# A helical minibinder against an Arcobacteraceae USP domain-containing protein

The target is a USP domain-containing protein from Arcobacteraceae, possibly just one domain of it: MSNTNDGVILYYDLLDDKKHITVKDYNDLVTKKNKYKLADFIYNRLYSRYIKPFEYDEDTYKKEYKNSFSMMASFCLLIETLQSFKQGLKNTNNQSRKTFENFFKDNDIFQEFKNQGKKIYYKIRCGILHQGETTGGWILRRNLKEGKNEPSNFKKKIINADEFM

The starting design is a 72-residue minibinder: QPRPGRLLTVLLEVQLLYLADADPDEDIPKVRASAVKTSDEKRSLGKNASPEVAENLEKIITRALAKIDAKQ

Computed backbone of the complex, before any changes:
């Protein structure tokens, strides 16, 4: 982990609950070869910070908080983080748009989104970051217990945030 | 209980690939044991997932273990 991609995870709440992890601290963990603990920390910190807060199932909270927007903001950050990590393991250059597009090409579980990464990057990720809104008429949805759930549909410009979770 | 989804699956893959990225001087049997333990802990993710997610999860585990085995 000696390339530039390592810094994305290390500049934020990466490992233990109340500790800050610097690039030096991360390199020390790698040198000690405690890969199980480091891998476990990577999973648990990313999960608890970017996925777990949205795993509630109560329709009232989903409707009142209108949190599809916050989910997709979190998920777009996580997408770049995960792909940057994978590219760092491959010693690949890290460019924000290319990293984001490659995520959808490189991860089989996202195969139905394979060619949509550019659209998601500009309309969802960049829209949120620069304007606080999606752009181009894109609509963000979540699943409700009431059975009117609409899947993501790029023709209708709908993203179902729960499908990314 | 949350249903396993696409990002959670990729997060698990990152966890396993990190374990599998062992240096030549590391204890490969120990690395493999860690990957098996991690895989067993996370297999419950596939029980409530769509067939596509469950199948992908098993492919991820298989590929990670194969990468570790190739280092022996």
């Amino acid at each position: 982990m000696s390339n530039t991609n390592d810094g994305v995870i290390l500049y934020y709440d990466l490992l233990d609950d109340k500790k800050h992890i610097t690039v030096k601290d991360y390199n020390d963990l790698v040198t000690k070869k405690n890969k199980y603990k480091l891998a476990d920390f990577i999973y648990n910190r990313l999960y608890s910070r970017y996925i777990k807060p949205f795993e509630y199932d109560e329709d009232t909270y989903k409707k009142e908080y209108k949190n599809s927007f916050s989910m997709m903001a979190s998920f777009c950050l996580l997408i770049e983080t995960l792909q940057s990590f994978k590219q760092g393991l491959k010693n690949t250059n890290n460019q924000s748009r290319k990293t984001f597009e490659n995520f959808f090409k490189d991860n089989d579980i996202f195969q139905e989104f394979k060619n949509q990464g550019k659209k998601i990057y500009y309309k969802i990720r960049c829209g949120i970051l620069h304007q606080g809104e999606t752009t181009g008429g894109w609509i963000l949805r979540r699943n409700l217990k009431e059975g009117k759930n609409e899947p993501s549909n790029f023709k209708k410009k709908i993203i179902n945030a729960d499908e990314f979770m | 209980q949350p249903r396993p989804g696409r990002l959670l699956t990729v997060l698990l893959e990152v966890q396993l690939l990190y374990l599998a990225d062992a240096d030549p001087d590391e204890d490969i049997p120990k690395v493999r044991a860690s990957a098996v333990k991690t895989s067993d802990e996370k297999r419950s993710l596939g029980k409530n997932a769509s067939p596509e997610v469950a199948e992908n999860l098993e492919k991820i585990i298989t590929r990670a273990l194969a990468k570790i085995d190739a280092k022996q």

The binder's first helix lies along a largely helical site lined by target Y43, Y47, L82, F85, F103 and F110, with charged residues around the rim. The second helix meets target Y36 and Y43, and the third reaches a target loop at D108 and I109. All structures and binding outcomes here come from prediction; none is measured. Each variant is made from, and compared with, the working design, the best one so far.

## V53->T

Binder V53, in the third helix, rests against target I109. With threonine there, the variant scores far below the starting design and has no reliable pose. Threonine keeps the shape but trades a methyl for a hydroxyl, probably a poor partner for isoleucine.

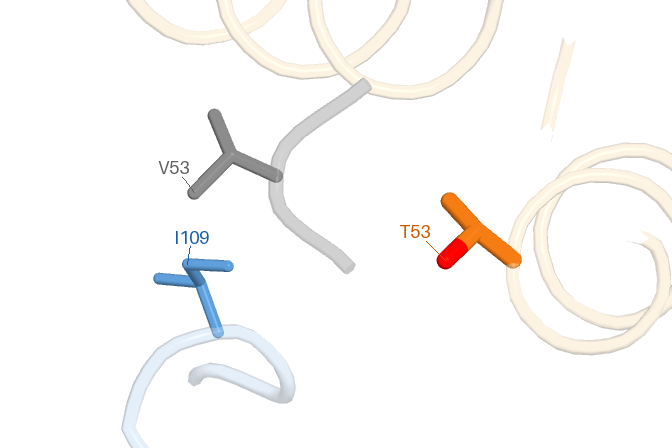
V53->T near target I109, overlaid on the earlier pose, with the old side chain gray, the new one orange and target residues blue. Only one of the repeated predictions is pictured each time, with dashes for its possible hydrogen bonds; some don't hold up in repeat predictions, and the text doesn't count them.

## E52->D

Binder E52 touches target I109 and sits near the like-charged target E112. Aspartate is predicted to weaken binding greatly, leaving the placement uncertain. The charge is unchanged, so glutamate's length or its greater preference for helices may matter.

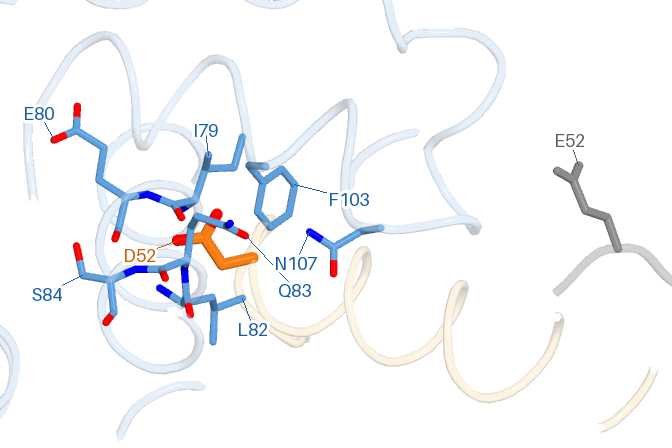
E52->D, overlaid on the earlier pose, with target L82, F103 and N107.

## L7->K

Binder L7, in the first helix, nestles among target F75, L78, F103, F110 and F164, with backbone hydrogen bonds to F164 and M165. The lysine variant is a far poorer predicted binder. No convincing complex forms, probably because burying a charge in this oily pocket is costly.

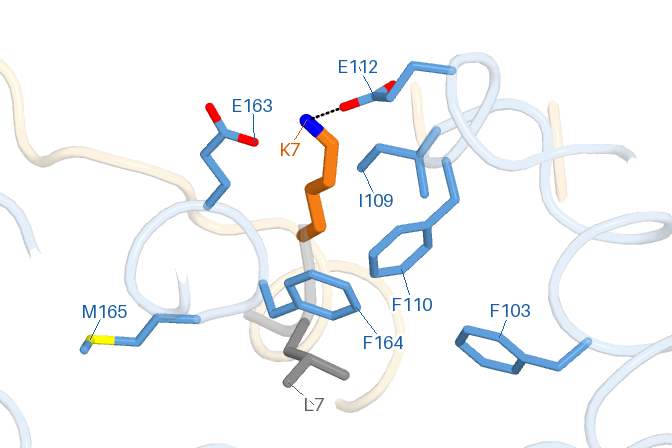
L7->K with target F103, F110, F164 and M165.

## L17->N

Further along that helix, binder L17 leans on target K86. The asparagine variant scores about level and is not kept. N17 has no lasting contact, and small contacts shift elsewhere, suggesting that this leucine contributes little.

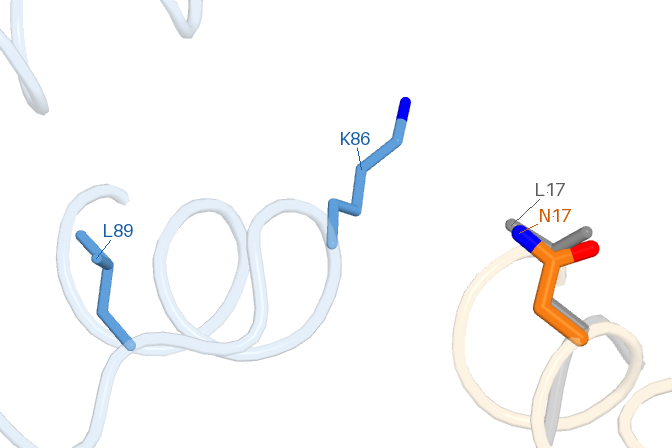
L17->N with target K86 and L89.

## R6->K/D23->E

Binder R6 hydrogen-bonds to the backbone of target I109 and E163, lies against I109, F110 and F113, and forms a salt bridge with E112. Binder D23, in a loop, has no steady partner. The pair leaves predicted binding essentially unchanged and is set aside. K6 loses the hydrogen bonds but retains the salt bridge and some packing, which may suffice; E23 only grazes target K33.

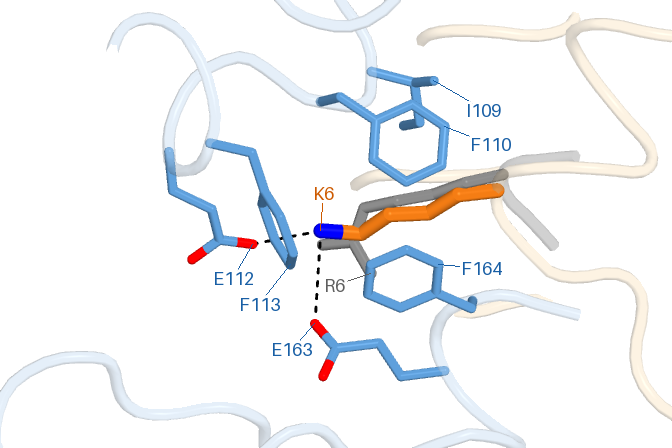
R6->K with target I109, F110, E112 and E163.

## Q15->K

Binder Q15, in the first helix, lies against target A39 and Y43. Lysine is predicted to strengthen binding, and this variant becomes the working design. K15 preserves both contacts and adds a salt bridge to target D40. Its hydrocarbon stem can pack while its charged tip meets the acid, a plausible source of the gain, though neighboring contacts also adjust.

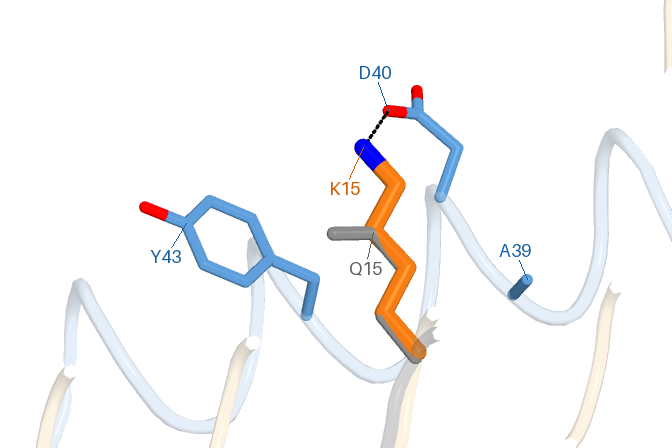
Q15->K with target A39, D40 and Y43.

## E26->D/V53->I

Binder E26, in a loop, touches target N34 and K35 and hydrogen-bonds to the backbone of K35 and Y36. Binder V53 now meets target D108, I109 and Q111. The variant is far inferior by the score, with no dependable pose. A shorter acid may miss the backbone, or isoleucine may crowd the target loop; the pairing cannot separate these.

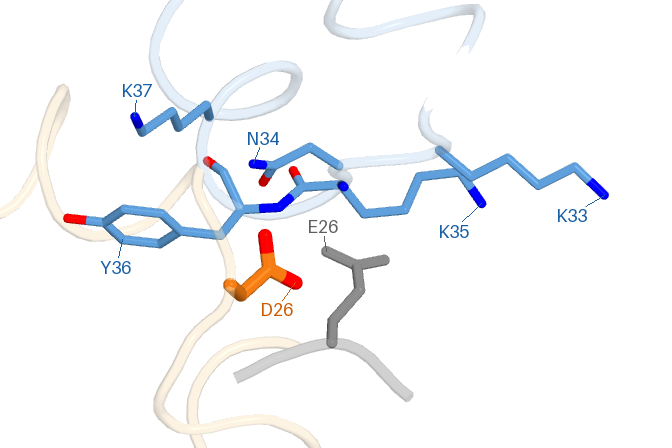
E26->D, overlaid on the earlier pose, with target N34, K35 and Y36.

## L11->D/K30->L

Binder L11 sits among target Y43, L46, Y47 and L82, while binder K30, in the second helix, brushes target Y36. These replacements are predicted to weaken binding sharply, and the binder finds no settled position. Burying aspartate among nonpolar side chains is the likelier cause, although neither change is tested alone.

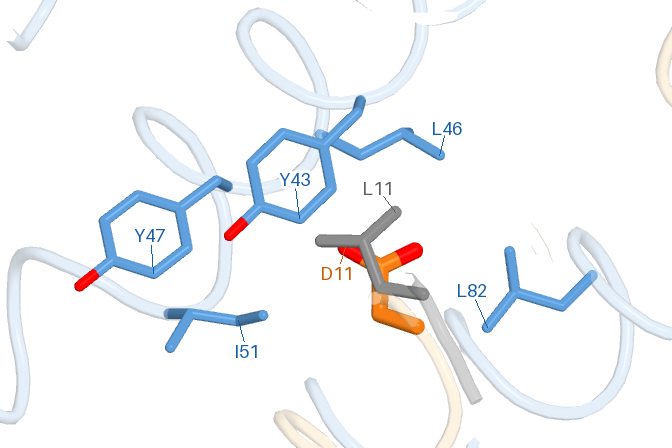
L11->D with target Y43, L46, Y47 and L82.

## V10->F

Binder V10 fits against target L82, F103, N107 and F110. Phenylalanine scores below the working design. The ring reaches target Q83 and K86 but leaves F110, and binder L7 loses touch with target L78 and M165. The added bulk seems to disturb the neighboring packing.

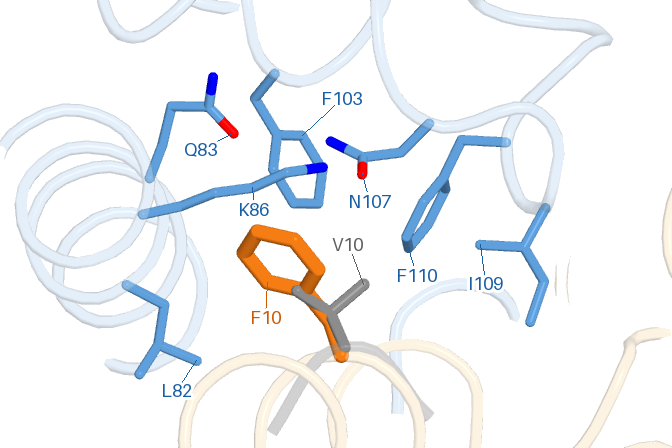
V10->F with target L82, Q83, K86, F103 and F110.

## Y18->F

Binder Y18, late in the first helix, contacts target A39, I42, F85 and L89. The phenylalanine variant is a much poorer predicted binder and lacks a trustworthy pose. Only a hydroxyl is removed, which suggests a polar role, though the working design shows no hydrogen bond from it to the target.

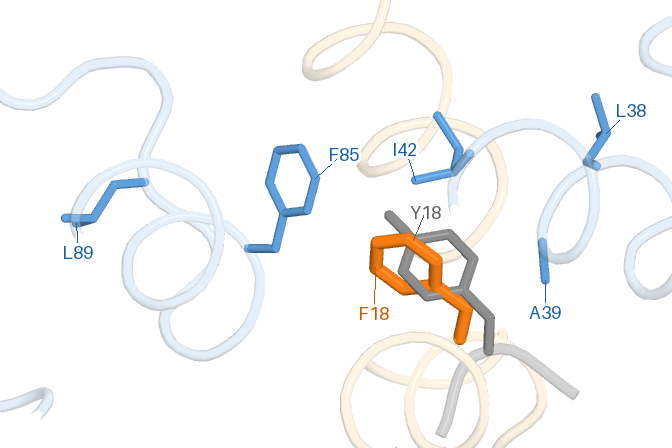
Y18->F with target A39, I42, F85 and L89.

## A49->Q

Binder A49, in a loop before the third helix, only skims target I109. Glutamine scores far lower, and its complex is uncertain. So faint a contact does not explain the loss; the loop may need a small residue.

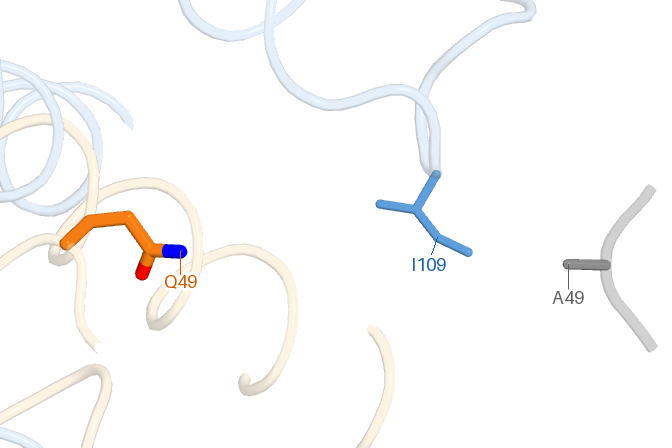
A49->Q, overlaid on the earlier pose, with target I109.

## L8->V/E26->Y

Binder L8 lies against target Y43, Y47 and I51, and its backbone bonds to M165. Binder E26 holds the target backbone at K35 and Y36. The variant is much inferior by the score and has no credible placement. Valine is shorter and less suited to a helix, while tyrosine removes the loop's carboxylate; either could be responsible.

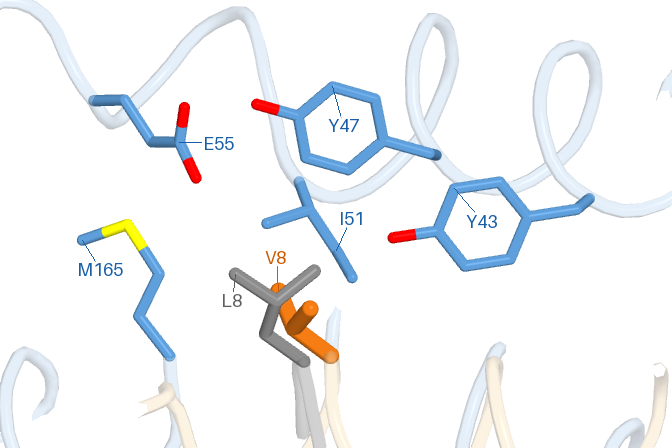
L8->V with target Y43, Y47, I51 and M165.

## R6->L

Binder R6 still bridges to target E112, bonds to the backbone of I109 and E163, and touches I109 and F110. Leucine is predicted to weaken binding substantially. L6 packs against target I109, F110, E163 and F164 but makes no polar links. Since lysine was tolerated, the positive charge appears to be what matters.

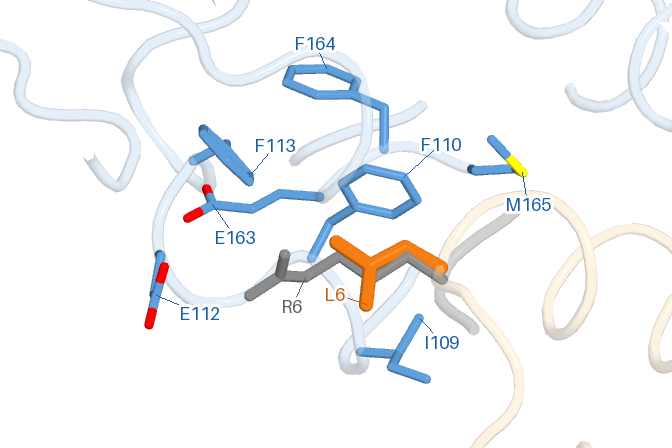
R6->L with target I109, F110, E112, E163 and F164.

## L19->V

Binder L19, late in the first helix, covers target Y36 and A39. The valine variant scores far below the working design, without a clear pose. Valine may fall short of this surface, and its branching close to the backbone may destabilize the helix.

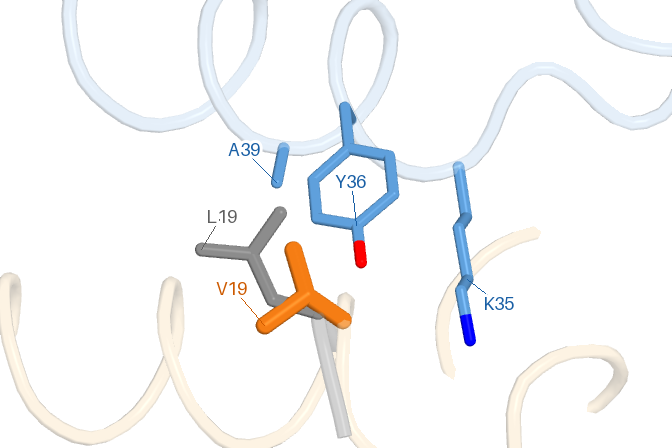
L19->V with target K35, Y36 and A39.

## R6->K/N56->S

Binder R6 links target I109, E112 and E163, while binder N56, in the third helix, touches and hydrogen-bonds to target D108. The variant is superior by the score and becomes the working design, retaining K15.

K6 keeps the E112 salt bridge and the I109 backbone bond, and S56 keeps the bond to D108. Elsewhere, binder Y18 gains a hydrogen bond to the backbone of target F85, and binder D21 a salt bridge to target K35. The helix may be better seated, but neither replacement can be credited alone.

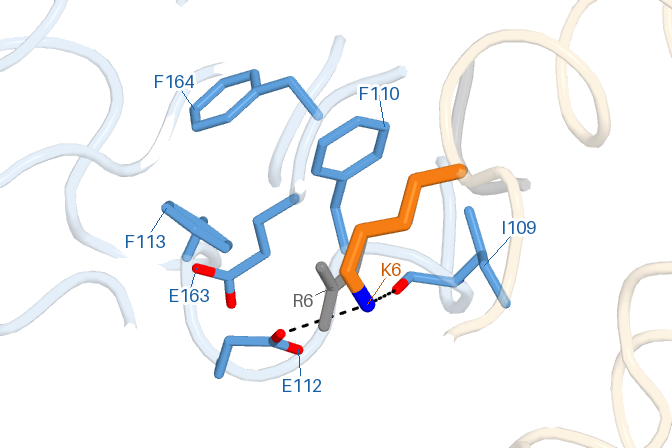
R6->K with target I109, F110, E112 and E163.

## L12->W

Binder L12, midway along the first helix, rests on target Y43. Tryptophan makes a far poorer predicted binder. W12 hardly reaches Y43, and the polar links from binder Y18 to target F85 and from binder D21 to target K35 disappear. The large ring may nudge the helix out of position.

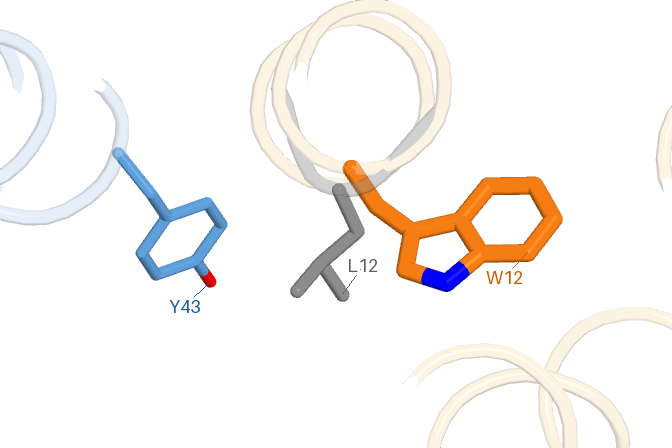
L12->W with target Y43.

## L8->F/A22->I

Binder L8 spans target Y43, Y47 and I51, and binder A22, in a loop, touches target K35. Together the replacements are predicted to weaken binding greatly. The pose shifts: F8 keeps only Y47 and the M165 backbone bond, I22 has no stable contact, and binder Y18 and D21 leave target L89. Extra bulk at either position could be the cause.

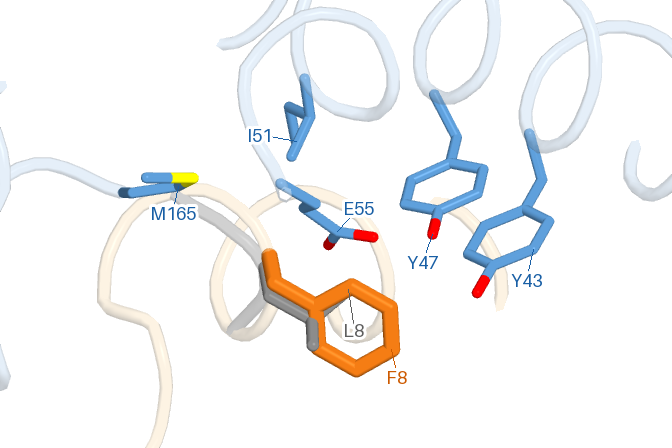
L8->F with target Y43, Y47, I51 and M165.

## E52->V

Binder E52 now makes only glancing contact with target Q111. Valine scores far lower, with no reliable complex. The contacts offer little explanation, but valine and aspartate both favor helices less than glutamate does, so the binder's own fold may be involved.

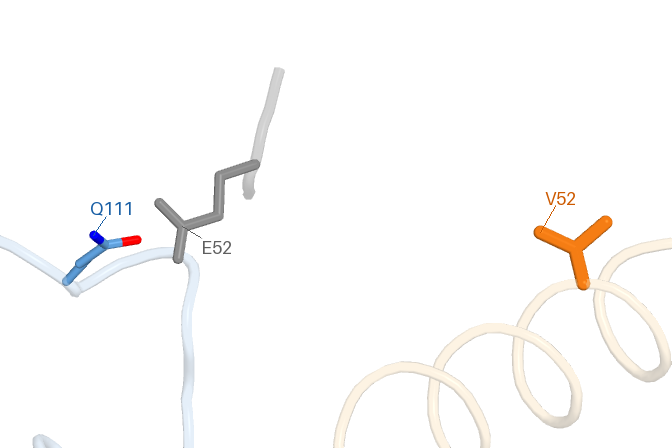
E52->V, overlaid on the earlier pose, with target Q111.

## E26->D

Binder E26 lies against target N34 and K35 and bonds to the K35 backbone. Aspartate alone is far inferior by the score, leaving the pose unresolved. With charge conserved, lost reach is the likely reason. This replacement could account for the earlier E26->D/V53->I result, so the effect of isoleucine remains unknown.

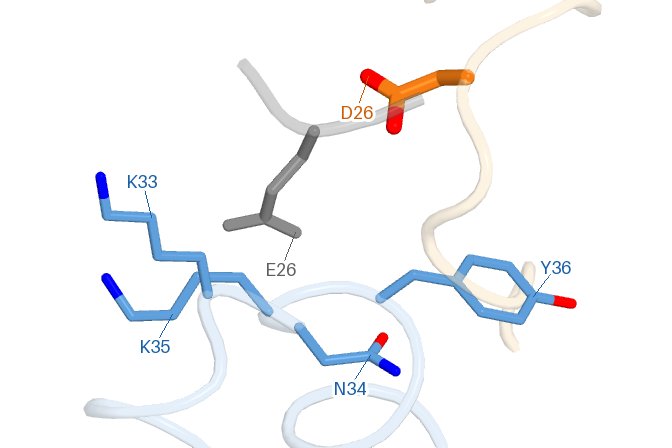
E26->D, overlaid on the earlier pose, with target N34, K35 and Y36.

## The final design and what the target favors

The best design carries R6->K/Q15->K/N56->S and scores far above the start, with a confidently predicted interface: QPRPGKLLTVLLEVKLLYLADADPDEDIPKVRASAVKTSDEKRSLGKNASPEVAESLEKIITRALAKIDAKQ

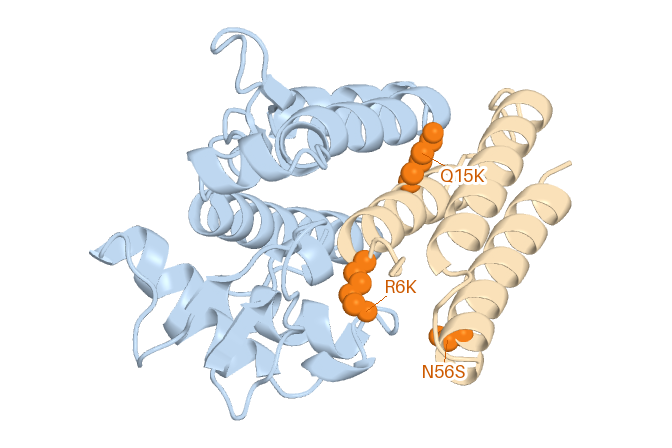
The final complex, with the target pale blue, the binder pale orange and side chains that differ from the start as orange spheres.

The predictions favor a first helix with a closely fitted nonpolar face. Binder L7 fills the phenylalanine-rich pocket, V10 lies beside it, and L8, L11 and L12 cover the patch around target Y43 and Y47. Further along, Y18, hydroxyl included, and L19 are preferred to their close relatives, whereas position 17 tolerates a polar residue.

At the rim, the predictions favor a positive side chain at binder position 6, facing target E112, and lysine at 15, although its salt bridge to target D40 is absent from the final model. Binder position 26 appears to need glutamate's reach to the target backbone. Near the target's D108 and I109, the favored binder residues are A49, E52 and V53, with serine at 56 supported only alongside K6.

The changes to avoid are charges in the nonpolar pockets, large rings at 10 or 12, and shorter side chains at 19, 26 or 52. Even chemically conservative replacements can cost this interface much of its predicted binding.